User: Which surface of the nucleoside triphosphatase NudI does this 64-residue minibinder cover?

Target: MELKVAAKAVIIKNNRALVITRSREEMDNGEFEGIEIIDLPGGIIEPEERVEVGLQREVMEETGLRVEIIKPVLVSDHFAPNLHIVGILFLCRYADGRVKLGPEHDGYYWVTVDELKKMDSSSWAVHRVELAFKEYRNFMRTFTTT

Starting binder: MLRFDFDDDATLSEKAFELFNILKDFAQRMGDDPSDRDTFRQLVSLARDMVRQVLEQERREAAQ

Folding the sequences together gives this model.
Amino acid sequence: MELKVAAKAVIIKNNRALVITRSREEMDNGEFEGIEIIDLPGGIIEPEERVEVGLQREVMEETGLRVEIIKPVLVSDHFAPNLHIVGILFLCRYADGRVKLGPEHDGYYWVTVDELKKMDSSSWAVHRVELAFKEYRNFMRTFTTT
Amino acid sequence: MLRFDFDDDATLSEKAFELFNILKDFAQRMGDDPSDRDTFRQLVSLARDMVRQVLEQERREAAQ
Repeated sequence: MELKVAAKAVIIKNNRALVITRSREEMDNGEFEGIEIIDLPGGIIEPEERVEVGLQREVMEETGLRVEIIKPVLVSDHFAPNLHIVGILFLCRYADGRVKLGPEHDGYYWVTVDELKKMDSSSWAVHRVELAFKEYRNFMRTFTTT
Repeated sequence: MLRFDFDDDATLSEKAFELFNILKDFAQRMGDDPSDRDTFRQLVSLARDMVRQVLEQERREAAQ
């Protein structure tokens, strides 16, 4: 069984989170059990690459964006035949750039939680975006009390 | 019984990042030996625990 570490980002801009949609080709080639069309920016961390560096690389490759990594918010397990991925979810804030998708994705949407639920209320991304907004509100409170 | 020497001045979040990199490095080197699997499970458990602590610390600070 192969073991990999992946990093994913919930990127917040103007109280909306970025979600992206996998292309048909990417869905047909799916590597993970239960692969879903709605995705979050990020991916597998390369050998000898630090996790924070790999996250920034994947975000740039997939979305064209620069982000500020705020904090980790979740560690999860993902299983496929002969593959175990440990995923680390990061709360991120938009810093710069215009969305330019890489070849694995064909759509992007800046969503509230309610809008994401209207797209697919059962999506793997719903809980993660909810959690990221909760932690973003906590993060913003520490600034407003100083 | 894993033990890590973190910088005494590191924030909890910085310690979490170092632990994520230790986990990633271990996943890349580990073999099929049962003790390696055990170590990997412990590293994942520690990573979850560290994230939980980061989030709890911020909740306490936000409530003050």

Reply: It covers a largely hydrophobic patch of strands, including target Val5, Pro72, Val73, Val86, Ile88 and Phe90, bordered by charged Arg50, Glu52 and Lys71. Two binder helices lie across it. All structures and binding outcomes here are computed predictions, with nothing measured experimentally.

User: Rate the binder edits p.Glu18Gln and p.Asn21Met together: helpful, harmful or neutral?

Reply: Very harmful, by prediction. In the first helix, binder Glu18 originally forms a salt bridge with target Arg50, while Asn21 hydrogen-bonds to target Glu52 and the Val51 backbone. The mutant has no reliable modelled placement. Losing those polar links may be responsible, but the pair does not separate their effects.

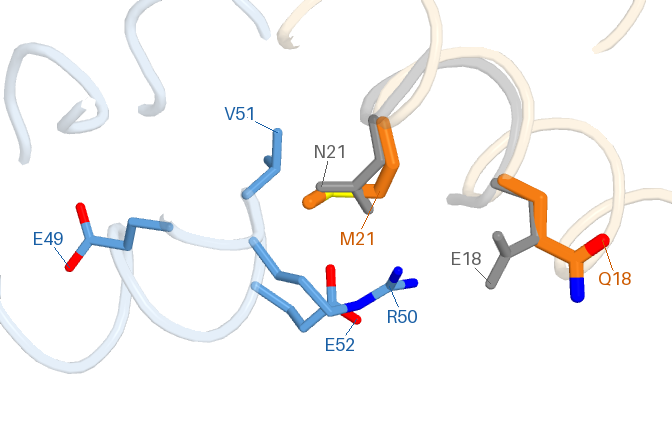
Edits p.Glu18Gln and p.Asn21Met are overlaid on the earlier pose near target Arg50, Val51 and Glu52, with old side chains gray, new ones orange and target residues blue. In every panel, a dashed line is a polar contact in that particular model; only those that persist from model to model count as bonds in the text.

User: Would the p.Leu23Tyr mutant be preferred over the best design so far?

Reply: No, the starting design is predicted to bind far better. Its first-helix Leu23 rests against target Val5. With tyrosine the docking becomes uncertain, perhaps because the larger ring does not fit.

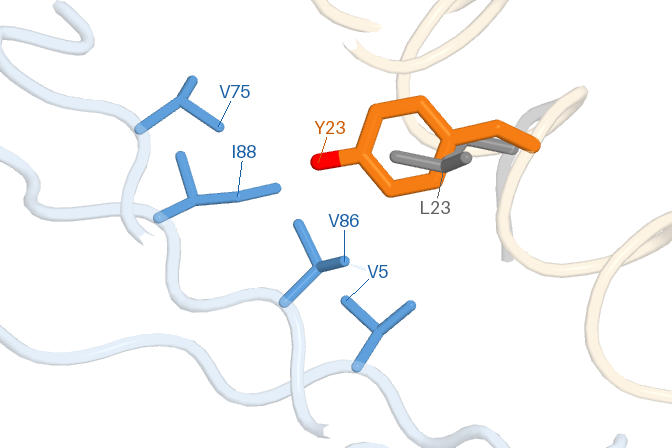
Edit p.Leu23Tyr is shown with target Val5, Val75, Val86 and Ile88.

User: Determine whether binding rises after p.Leu23Ile with p.Leu55Tyr.

Reply: No, predicted binding falls sharply. Binder Leu23 meets target Val5, and Leu55, in the second helix, lies against target Lys71, Val73 and Glu135. Either change of shape could disturb packing, but the mutant yields no dependable complex to show which.

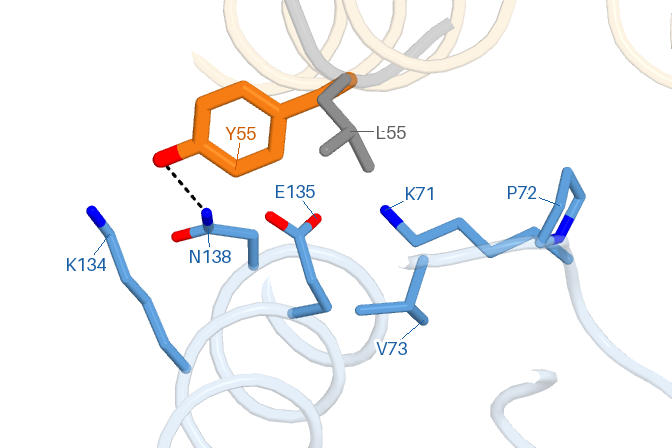
Edit p.Leu55Tyr is shown with target Lys71, Val73 and Glu135.

User: Does p.Glu18Asp reduce the binder's hold on the target?

Reply: No, the modelled hold is about the same. Aspartate keeps the salt bridge to target Arg50, suggesting that a shorter acid suffices. The edit is not carried forward.

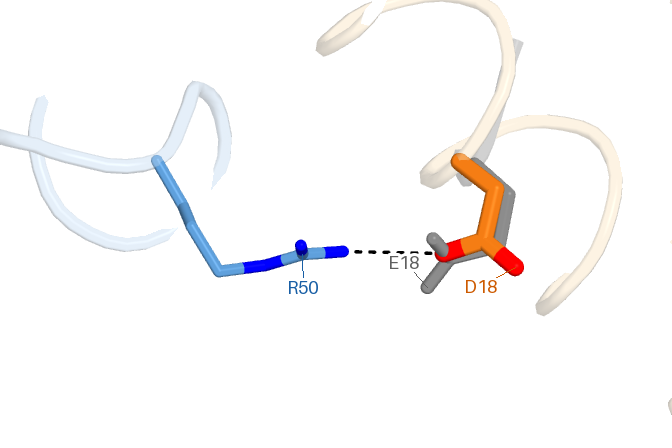
Edit p.Glu18Asp is shown beside target Arg50.

User: Following p.Asn21Ile, how does the binder compare?

Reply: It is expected to bind far worse, and its placement is unresolved. Binder Asn21 nestles against target Arg50 and Val51, hydrogen-bonding to the Val51 backbone and to Glu52. Isoleucine's side chain cannot make those bonds, which probably explains the loss.

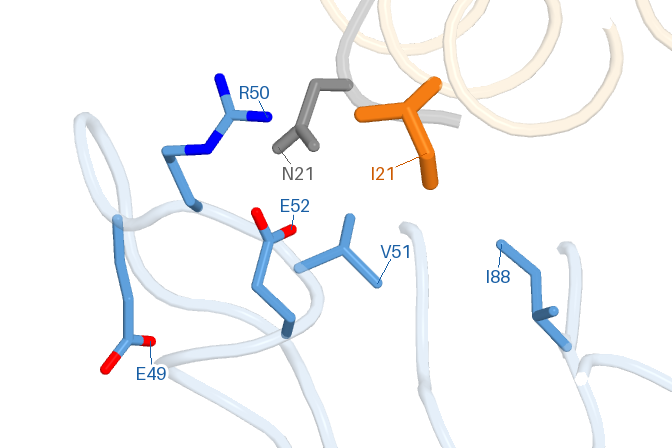
Edit p.Asn21Ile is overlaid on the earlier pose near target Arg50, Val51 and Glu52.

User: Does p.Gln28Trp help, hurt or make no difference?

Reply: It hurts predicted binding badly. Binder Gln28, late in the first helix, hydrogen-bonds to the backbone of target Glu46 and touches Pro47. The mutant has no trustworthy pose; a bulky indole may be a poor substitute for an amide against this loop.

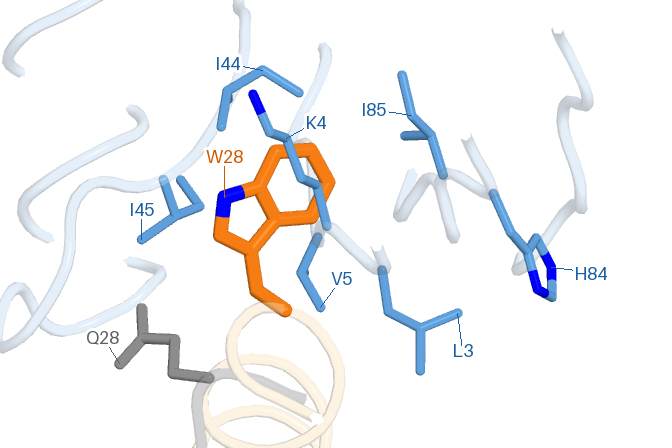
Edit p.Gln28Trp is overlaid on the earlier pose near target Leu3, Val5, Ile45 and His84.

User: Would a mutant with p.Phe17Glu and p.Arg37Lys be preferred?

Reply: No, the starting design binds far better in the predictions. Its first-helix Phe17 leans on target Glu52 and Phe90, while its second-helix Arg37 only grazes target Met1 and Leu3. An acid near Glu52 could be repelled, but with paired edits and no reliable complex, the cause stays open.

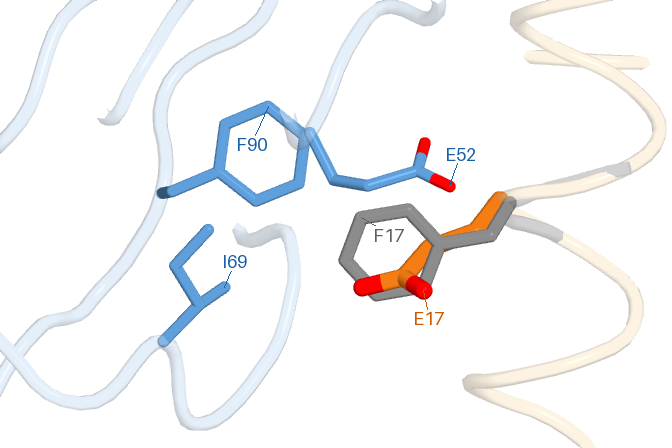
Edit p.Phe17Glu is shown with target Glu52, Ile69 and Phe90.

User: Does binding rise after p.Leu55Phe?

Reply: No, computed binding drops steeply, and the docking is uncertain. The space that binder Leu55 fills beside target Lys71, Val73 and Glu135 may not accept a rigid ring, consistent with the earlier mutant carrying tyrosine there.

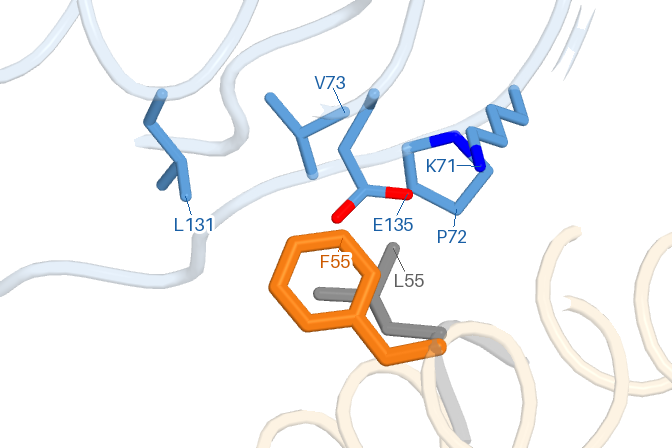
Edit p.Leu55Phe is shown with target Lys71, Val73 and Glu135.

User: Does p.Ala62Val loosen the hold?

Reply: No, the predicted hold is essentially unaffected. Binder Ala62, near the end of the second helix, only brushes target Arg141. Valine makes fuller contact with no evident benefit, so the starting design remains the best design so far.

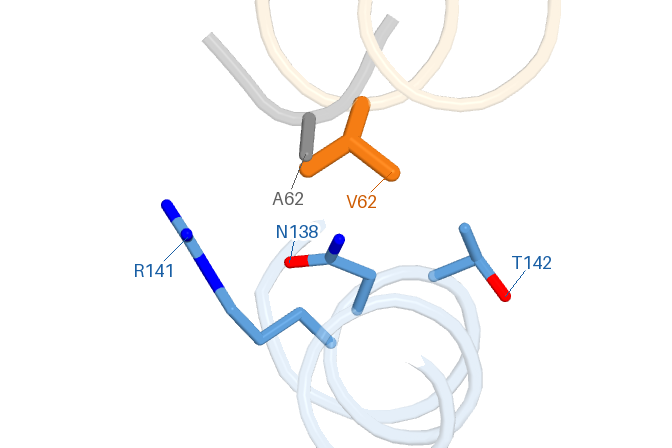
Edit p.Ala62Val is shown with target Asn138, Arg141 and Thr142.

User: How does the binder compare following p.Glu58Asp?

Reply: It is predicted to bind better. In the binder's second helix, Glu58 both lies against target Lys71 and forms a salt bridge with it. Aspartate keeps only the bridge, so the contacts do not readily explain the gain. This mutant becomes the best design so far.

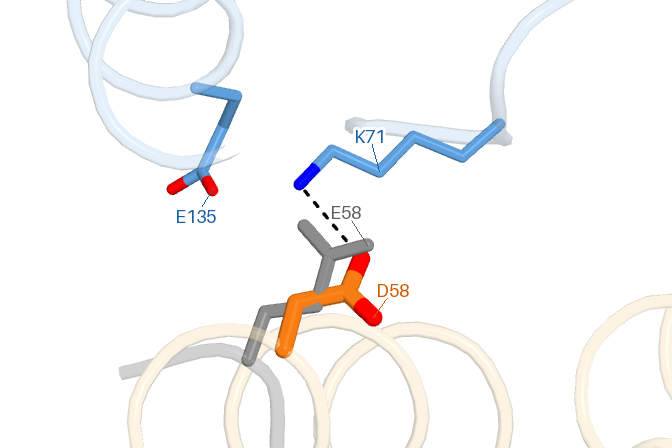
Edit p.Glu58Asp is shown with target Lys71 and Glu135.

User: Rate p.Phe20Ile with p.Val44Ile, added to that design: helpful, harmful or neutral?

Reply: Very helpful, by prediction. In the binder's first helix, Ile20 retains phenylalanine's contacts with target Val51, Pro72 and Ile88 but loses Phe90. In the second, Ile44 meets target Val86, as valine does.

Elsewhere, binder Phe17 gains target Ile69 and Pro72, and binder Gln28 adds a hydrogen bond to the backbone of target Ile45. Binder Ala27 and Val54 lose target Leu3 and Lys71, respectively. The helices may settle better onto the hydrophobic strands, though neither edit can be credited alone. Both are carried forward.

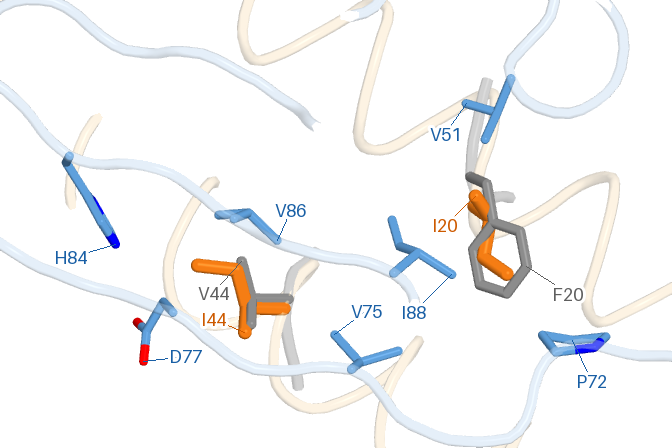
Edits p.Phe20Ile and p.Val44Ile are shown with target Val51, Pro72, Val86 and Ile88.

User: Would p.Leu55Lys be preferred over the best design so far?

Reply: No, the leucine version is expected to bind better. Lysine still touches target Val73 and Glu135 and adds a hydrogen bond to the Val73 backbone, but it loses target Lys71, which binder Val54 now meets. A positive charge near Lys71, or poorer hydrophobic packing, may outweigh the new bond.

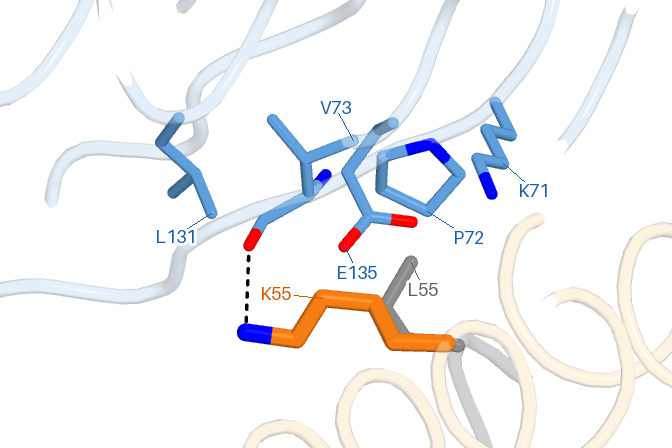
Edit p.Leu55Lys is shown with target Lys71, Val73 and Glu135.

User: Determine whether binding rises after p.Lys24Glu.

Reply: No, modelled binding falls a long way. Binder Lys24, in the first helix, stretches along target Val5, Ile45 and Val51 and hydrogen-bonds to the Glu49 backbone. The mutant cannot be placed reliably, plausibly because glutamate cannot donate that bond and faces an already acidic loop.

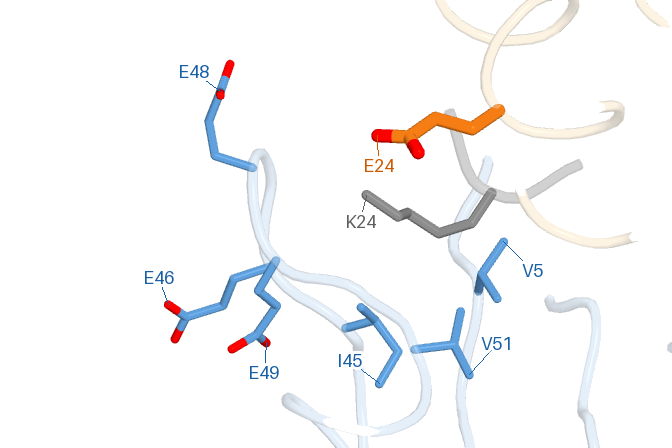
Edit p.Lys24Glu is overlaid on the earlier pose near target Ile45, Glu46, Glu48 and Glu49.

User: Does p.Glu18Tyr weaken the hold?

Reply: Yes, the predicted hold is greatly reduced, with no convincing pose. Tyrosine lacks the charge for the salt bridge to target Arg50. Since aspartate is tolerated and the pair containing glutamine fares badly, an acid appears to matter here.

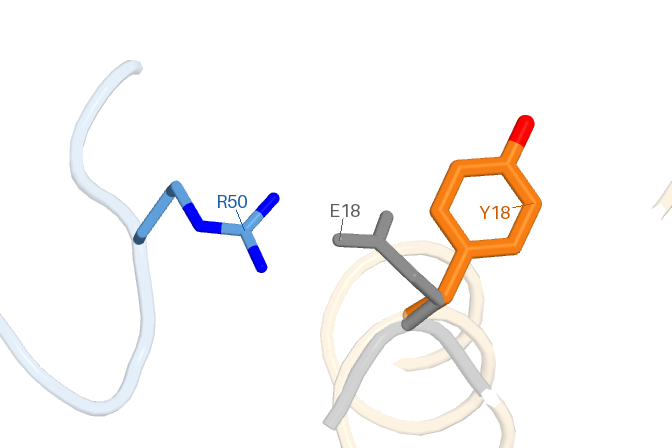
Edit p.Glu18Tyr is overlaid on the earlier pose beside target Arg50.

User: Following p.Phe17Ile, how does the binder compare?

Reply: It binds better in the prediction. Binder Ile17 keeps target Pro72 and Phe90 while giving up Glu52 and Ile69, and binder Val54 regains target Lys71. A smaller hydrophobic side chain may let the helices sit more comfortably. This edit is carried forward.

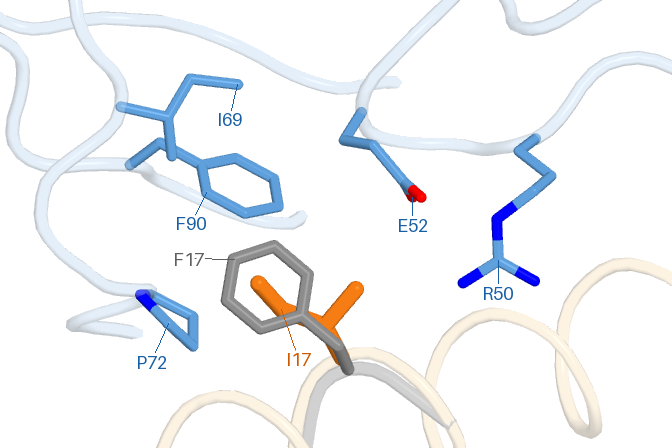
Edit p.Phe17Ile is shown with target Glu52, Ile69, Pro72 and Phe90.

User: Is p.Val51Ala helpful, harmful or neutral?

Reply: It is very harmful to computed binding. The binder's own Val51, in the second helix, sits on target Pro72, Val73 and Val75. Alanine scarcely reaches Pro72 and Val75, probably leaving this hydrophobic patch underfilled.

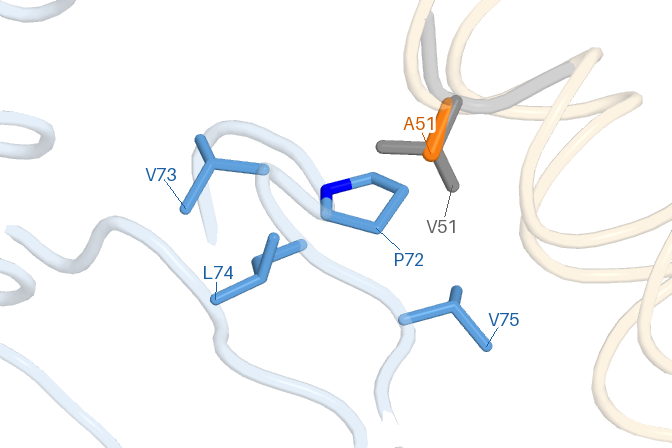
Edit p.Val51Ala is shown with target Pro72, Val73 and Val75.

User: Would the p.Arg3Pro mutant be preferred?

Reply: No, neither version is predicted to bind appreciably better. Binder position 3 lies in a loop where neither arginine nor proline makes lasting contact with the target. The edit is not kept.

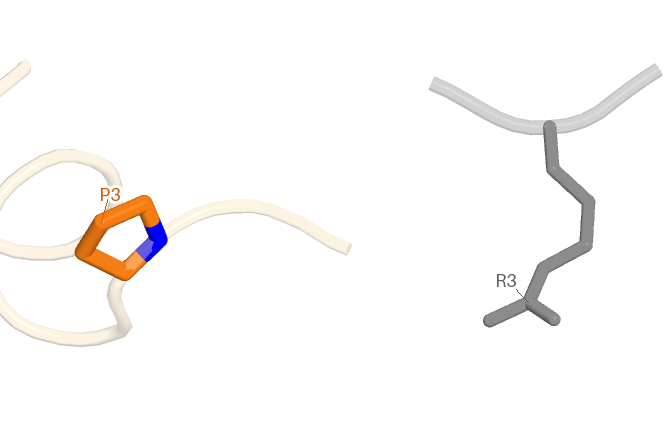
Edit p.Arg3Pro is shown with the old binder overlaid on the new pose and no target residue near enough to draw.

User: Which design is best overall?

Reply: The one carrying p.Phe17Ile, p.Phe20Ile, p.Val44Ile and p.Glu58Asp. It is predicted to bind far better than the start, with a confidently modelled interface.

Final binder: MLRFDFDDDATLSEKAIELINILKDFAQRMGDDPSDRDTFRQLISLARDMVRQVLEQDRREAAQ

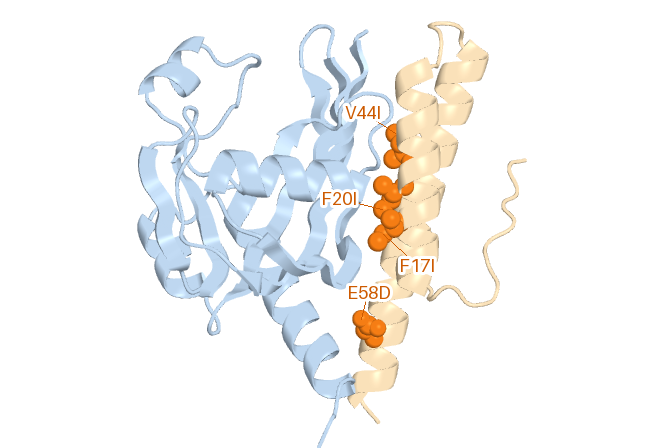
The final complex shows the target in pale blue and the binder in pale orange, with side chains that differ from the start as orange spheres.

User: What does this target want from a binder?

Reply: Over the target's strands, the predictions favor medium-sized aliphatic side chains: binder Ile17 on target Pro72 and Phe90, binder Val51 on target Pro72, Val73 and Val75, and binder Leu55 beside target Val73. Binder Ile20 and Ile44, reaching target Ile88 and Val86 respectively, are supported only as a pair.

Around that patch, they favor acids at binder positions 18 and 58 for target Arg50 and Lys71, with either acid serving at 18 and aspartate preferred at 58. They also favor keeping binder Asn21, Lys24 and Gln28, which hydrogen-bond to the target backbone from Ile45 to Val51.

In the binder, they disfavor aromatic rings at 18, 23, 28 and 55, a hydrophobic replacement at 21, charge reversal at 24, lysine at 55, and shrinking 51 to alanine.